# Side-chain requirements of a minibinder for a YchJ-like protein

## The starting design

The starting design was an 89-residue minibinder that lay strand to strand with its target, the YchJ-like middle NTF2-like domain-containing protein of Leadbetterella byssophila. All structures and mutational effects described here came from computational assessment of the interface, with no experimental measurement.

Target sequence: MISPTKCPCCSGKDFTDCCEPFLNKTVPPSSPEALMRSRYSAYVLKNPQYILDTIHPSKRKYHRLEDIIKWSTESHWIRLEVISALKDRVKFKAYYRDKWGNAHIHVEHSQFKREKGIWYFYDAEY

Starting binder sequence: MPREIFRQTFPLRYDPDARATVRIFLHDDGSLEVRYKVGDKERRTVFIDMPGPRAEVFLMDGFRLLLTPIPDRGELRVRINDREFLARL

A model of the two together, with the target as the first chain:
Amino acid sequence: MISPTKCPCCSGKDFTDCCEPFLNKTVPPSSPEALMRSRYSAYVLKNPQYILDTIHPSKRKYHRLEDIIKWSTESHWIRLEVISALKDRVKFKAYYRDKWGNAHIHVEHSQFKREKGIWYFYDAEY
Amino acid sequence: MPREIFRQTFPLRYDPDARATVRIFLHDDGSLEVRYKVGDKERRTVFIDMPGPRAEVFLMDGFRLLLTPIPDRGELRVRINDREFLARL
Repeated sequence: MISPTKCPCCSGKDFTDCCEPFLNKTVPPSSPEALMRSRYSAYVLKNPQYILDTIHPSKRKYHRLEDIIKWSTESHWIRLEVISALKDRVKFKAYYRDKWGNAHIHVEHSQFKREKGIWYFYDAEY
Repeated sequence: MPREIFRQTFPLRYDPDARATVRIFLHDDGSLEVRYKVGDKERRTVFIDMPGPRAEVFLMDGFRLLLTPIPDRGELRVRINDREFLARL
């Protein structure tokens, strides 16, 4: 399987210099934004286990792998737009088309927590 | 200016002590806005440009929406998992 040249997270960087080391688990993401971008790339590249594994352990039981698989595989992902990234929070828009061709704009304010030096997705809070 | 056309509150499938609320708004341009909230926390907002016969929205906590316009009646069929509702457009 051929890996993308440009990173799916829309950072403008090559995949090998952006999300690939995180997805391969050779290094952990260094910030909430880096983690969020890697999770988006995982949706695009259909890597649902990475998405599940990056959820904070205390919240992981509320997420089902089959739901993650379905959203990742049934969506046509267009782009990611990071609106703000400050401390432990990231606001972003994900643009995608569903299987009927409708355009969706998914808006989320994500909160992240650091556990023993590792950033995890925690919750979406306002 | 968007008009709230649908609101339902449900116990979560995996935590029945928690309550989820789905609200749908119709914008002047015909697009839909779906807001998903748990307790006081707004978790997701999805804007949908809906030219097709239906749309599917993936929400958190095992909830999925299937939205089907019924143009002859000016209604929107809203299916949340196994439950079906009608909203007026």

The binder's fourth strand paired with the target through backbone hydrogen bonds from T45, F47 and D49 to target V107, I105 and A103. On the same strand, K41, R43 and R44 formed salt bridges with target E125, D123 and E108. The following loop met target W100 and N102, while binder F58 rested against K70 and W71 in a target helix. Each trial mutated the current lead, initially this design, and was judged against it.

## Trial 1: Y14->D, V46->I, F47->W and E56->H

Together, Y14->D, V46->I, F47->W and E56->H ranked far worse. The original residues had touched target R64, H104, V107 and W100, respectively. The variant could not be placed reliably, so its contacts offered no explanation.

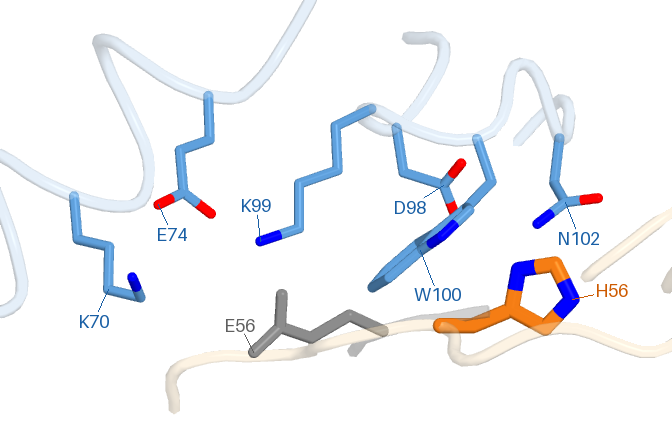
E56->H is laid onto the earlier pose near target K70, E74 and W100, with the old side chain gray, the new one orange and target residues blue. Here and below, any dashes link polar atoms that lie close in one sampled model; only those that persist from model to model count as bonds in the text.

## Trial 2: Y14->F, R43->I, I48->H and M50->F

The set Y14->F, R43->I, I48->H and M50->F was predicted to be severely damaging, and no trustworthy pose emerged. Isoleucine could not have kept the salt bridge from binder R43 to target D123, although changes beside target R64, H104 and N102 may also have mattered.

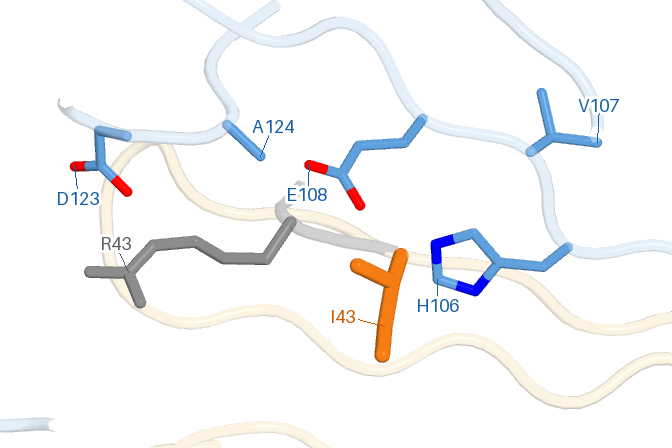
R43->I is overlaid on the earlier pose beside target E108, D123 and A124.

## Trial 3: V46->G

V46->G was predicted to be tolerated, but was not carried forward. Valine had packed against target H104 from the fourth strand, whereas glycine only grazed target I105. The valine side chain therefore seemed to contribute little.

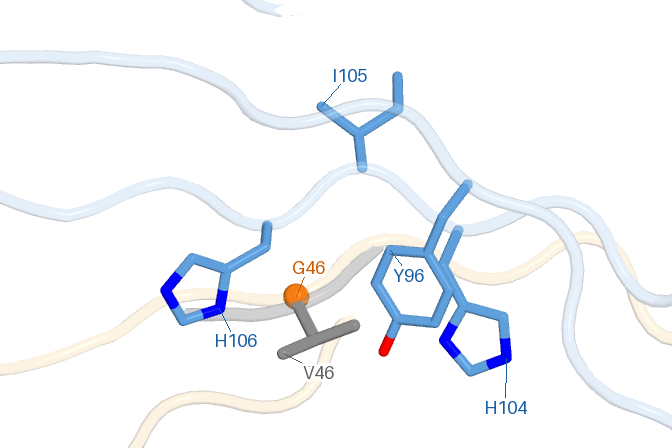
V46->G is shown with target Y96, H104, I105 and H106.

## Trial 4: K41->R, T45->N, F47->H and D49->V

Combining K41->R, T45->N, F47->H and D49->V was predicted to diminish binding. The backbone pairing survived, but binder R41 lost the lysine's salt bridge to target E125, and binder H47 lost the phenylalanine's packing against target V107. This suggested that the paired strand also depended on its side chains.

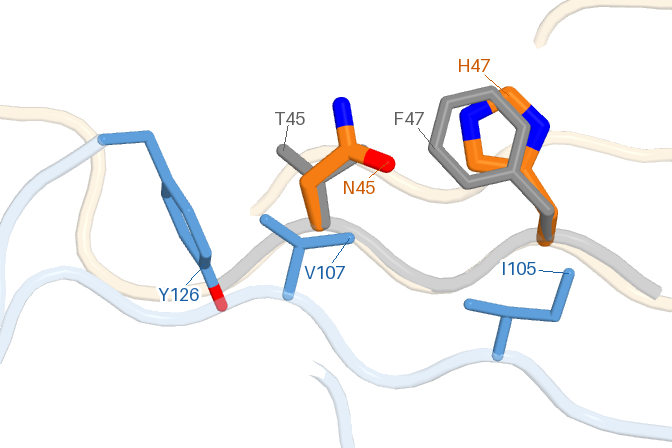
F47->H and T45->N appear beside target I105, V107 and Y126.

## Trial 5: F47->Y

F47->Y was predicted to boost binding, and the variant became the current lead. Tyrosine kept the backbone bond to target I105 and the packing against V107, and additionally packed against I105. Elsewhere, binder M60 gained contact with target D123. The longer aromatic side chain probably covered the hydrophobic residues of the target strand more fully.

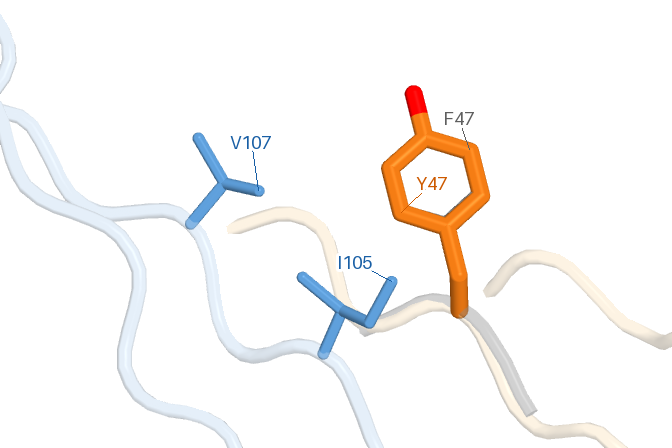
F47->Y is drawn with target I105 and V107.

## Trial 6: E42->L, R43->K, V46->T and D61->Y

With E42->L, R43->K, V46->T and D61->Y, the design ranked better, and all four mutations entered the current lead. Leucine packed against target Y126, which glutamate had scarcely reached. Binder K43 preserved the salt bridge to target D123 and the hydrogen bond to the A124 backbone, and binder T46 stayed against target H104.

In a binder loop, D61 had lacked a stable partner, whereas tyrosine lay against target Y62 and H63 and hydrogen-bonded to D123. Binder R44 also gained target W71, while binder M60 left D123. New packing against aromatic target residues plausibly explained the gain, but no mutation was tested alone.

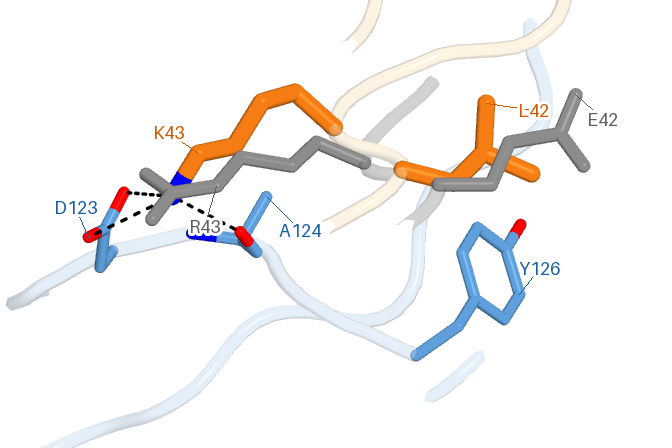
R43->K and E42->L are shown with target D123, A124 and Y126.

## Trial 7: M60->K

M60->K ranked worse. In the current lead, this loop methionine packed against target H63 and F121. Lysine instead touched target A124 and formed a salt bridge with E108, while neighbouring binder Y61 lost target H63. An added charge pair apparently did not repay the loss of packing against these rings.

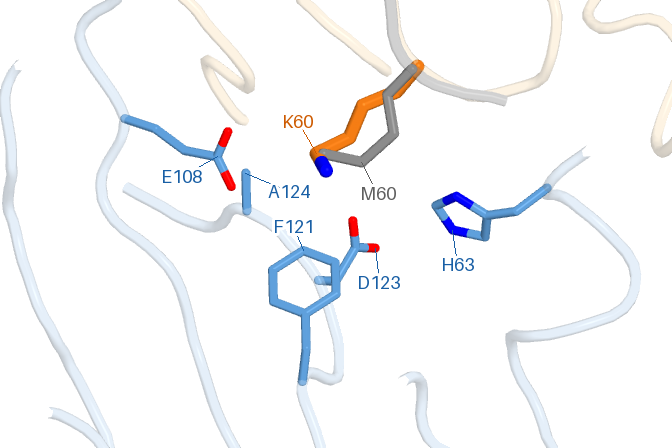
M60->K appears among target H63, E108, F121 and A124.

## Trial 8: V57->E

V57->E was predicted to diminish binding sharply. The valine, in the fifth strand, had only brushed target H104, and the variant had no reliable placement. So slight a contact did not explain the result; a charge here may have disturbed the binder's own sheet, to which valine is well suited.

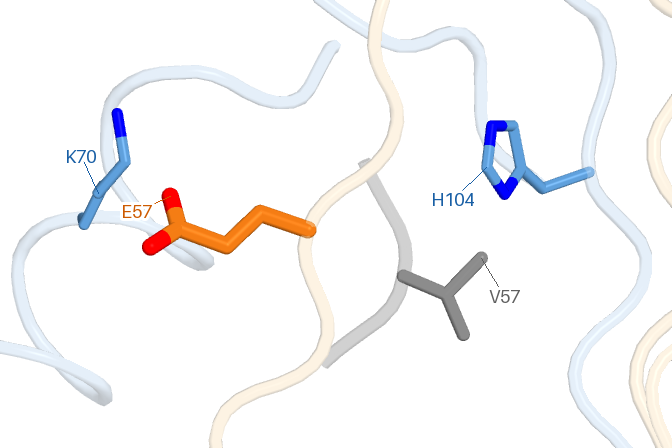
V57->E is superimposed on the earlier pose near target K70 and H104.

## Trial 9: L42->E, T46->I, Y47->F and M60->S

The combination of L42->E, T46->I, Y47->F and M60->S was predicted to be damaging. The reversions at binder positions 42 and 47 gave up packing against target Y126 and I105, and serine lost the methionine's contacts with target H63 and F121. Isoleucine still met target H104. A new hydrogen bond from binder Y14 to target R64 seemed insufficient to offset the thinner packing.

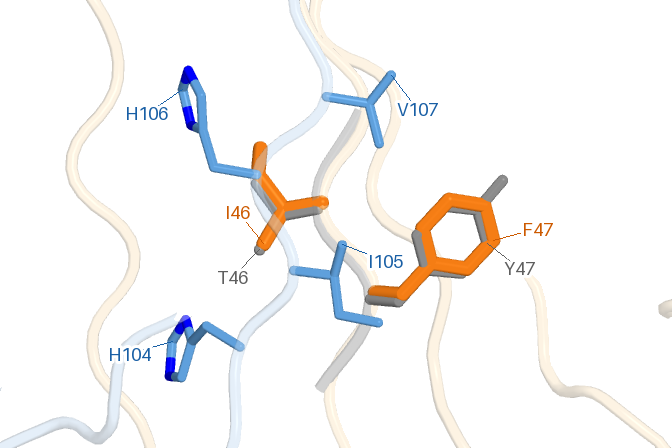
Y47->F and T46->I are drawn beside target H104, I105, H106 and V107.

## Trial 10: L66->P

The L66->P variant ranked worse. Leucine had made only marginal contact with target W100, and proline made no lasting contact. Further away, binder R44 lost its packing against target W71, as did binder M50 and P51 against target N102. Proline lacks a backbone amide hydrogen and may have distorted the sixth strand, with effects spreading across the sheet.

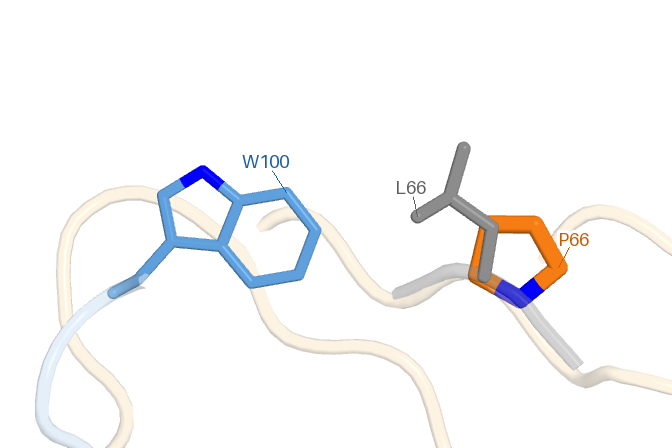
L66->P is shown near target W100.

## Trial 11: R13->I, R44->H, R54->N and F58->Y

R13->I, R44->H, R54->N and F58->Y together ranked about level with the current lead and were not retained. Isoleucine removed a positive charge near target R64, and tyrosine added a hydrogen bond to target E74 while staying against K70 and W71. Histidine gave up target W71 and the salt bridge to E108, whereas asparagine preserved the contacts with target W100 and N102. Gains and losses may have cancelled.

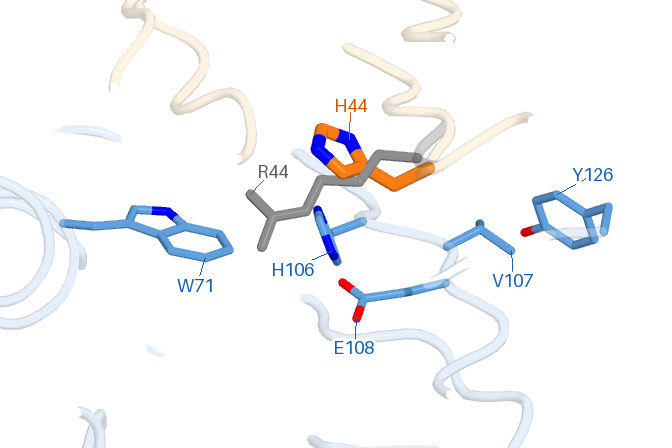
R44->H appears with target W71, H106 and E108.

## Trial 12: K41->Q, R54->I, F58->L and R64->T

Introducing K41->Q, R54->I, F58->L and R64->T was predicted to be highly damaging. Binder positions 41 and 64 lost their salt bridges to target E125 and D67. Isoleucine lacked the backbone bond to target N102, and leucine failed to replace the aromatic ring against target K70 and W71. The binder shifted, and its K43 no longer paired with target D123. Weakening several anchors at once probably accounted for the size of the effect.

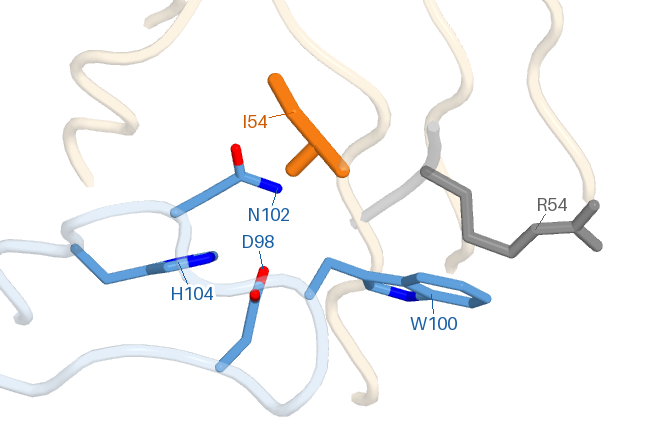
R54->I is drawn among target D98, W100, N102 and H104.

## Trial 13: T45->I

T45->I was predicted to be tolerated, leaving the current lead unchanged. Isoleucine kept the backbone bond to target V107 and added packing against Y126 without evident benefit. Both side chains are beta-branched and suit a strand, consistent with a position that acted mainly through its backbone.

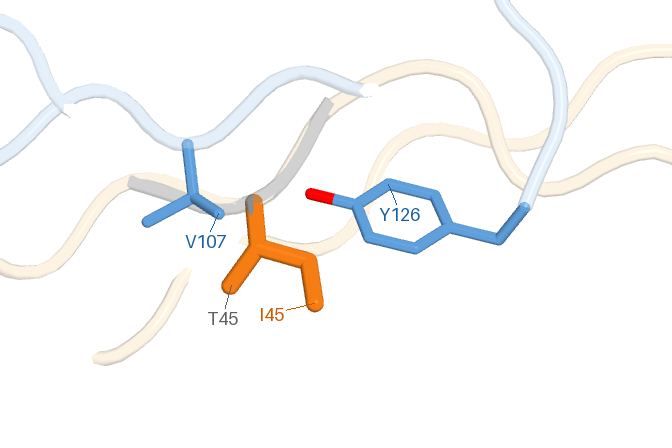
T45->I is shown beside target V107 and Y126.

## Trial 14: K43->R, P51->K, G52->S and Y61->D

The variant carrying K43->R, P51->K, G52->S and Y61->D ranked much worse. Arginine reproduced the lysine's contacts, but aspartate kept only a faint touch on target Y62, forfeiting H63 and the hydrogen bond to D123. Binder K51 and S52 both made backbone bonds to target N102, yet their neighbours M50 and P53 lost packing against target N102 and W100. Losing the tyrosine and altering the proline-glycine loop were both plausible causes.

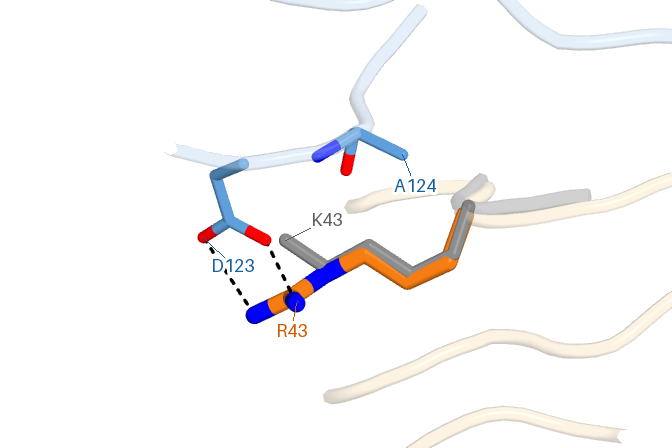
K43->R appears next to target D123 and A124.

## Trial 15: K43->D, Y61->T, R64->Q and L66->I

Jointly, K43->D, Y61->T, R64->Q and L66->I were predicted to diminish binding. Aspartate could not pair with the likewise acidic target D123, and glutamine lost the salt bridge to target D67. Threonine kept contact with target H63 but not Y62, and isoleucine had no stable partner. Binder R44 picked up target D123, but binder K41 and L42 lost target E125 and Y126, suggesting that this end of the strand had rearranged.

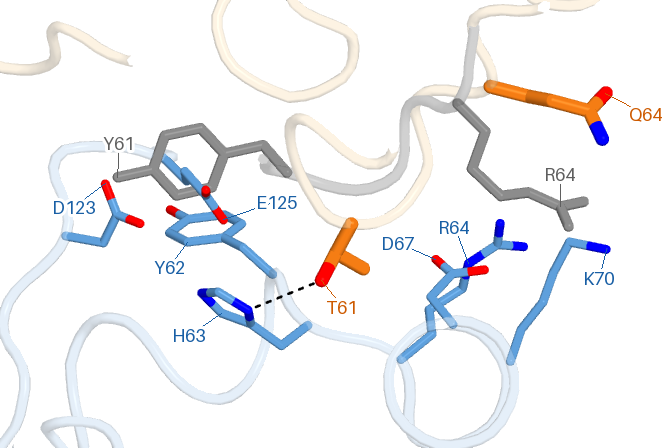
Y61->T and R64->Q are shown with target Y62, H63, D67, K70 and D123.

## Trial 16: Y14->S, K41->R, P51->K and M60->P

Y14->S, K41->R, P51->K and M60->P ranked worse as a group. Serine still touched target Y62 and lysine made a backbone bond to target N102, but proline lost target H63 and F121. As in trial 4, binder R41 failed to pair with target E125, and here binder L42 and K43 also lost their hold on target Y126 and D123. Either region could have been responsible.

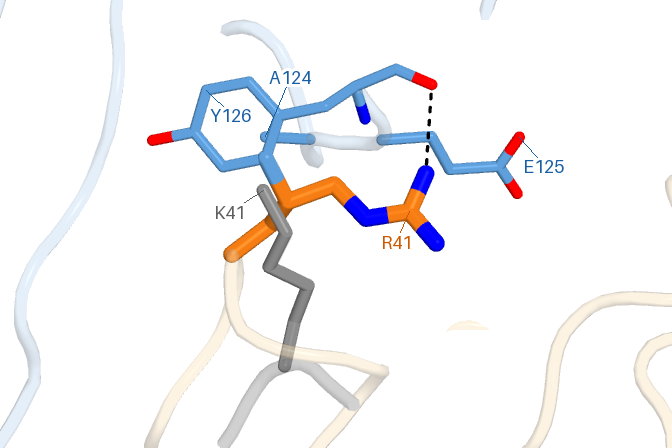
K41->R is drawn near target A124, E125 and Y126.

## What the target favoured

The best design came from trial 6. It ranked better than the start, had a confidently predicted interface, and carried E42->L, R43->K, V46->T, F47->Y and D61->Y.

Final binder sequence: MPREIFRQTFPLRYDPDARATVRIFLHDDGSLEVRYKVGDKLKRTTYIDMPGPRAEVFLMYGFRLLLTPIPDRGELRVRINDREFLARL

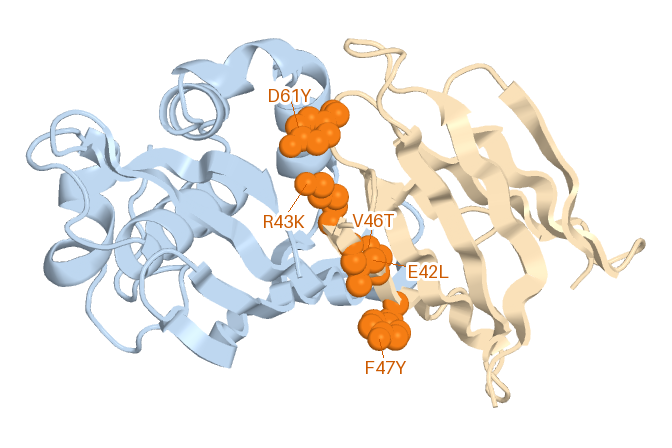
The final complex is shown with the target pale blue, the binder pale orange and side chains that differ from the start as orange spheres.

The predictions favoured a binder strand paired with the target through positions 45, 47 and 49, with tyrosine at 47 covering target I105 and V107. That tyrosine was the only gain isolated by a single mutation. The best model also placed lysines at 41 and 43 against acidic target E125 and D123, and leucine at 42 against target Y126. Beyond the strand, the predictions favoured methionine at 60 for target H63 and F121. Combined mutations more tentatively supported tyrosine at binder position 61, an aromatic ring at 58, arginine at 64 and an intact P51-G52 loop.

Binder positions 45 and 46 allowed some variation. The predictions argued against glutamate at 57, lysine at 60 and proline at 66 and, less directly, against replacing binder K41 or placing acids at 43 and 61. Overall, they favoured an undisturbed sheet with basic side chains facing the target's acidic patch and nonpolar or aromatic ones covering its exposed rings.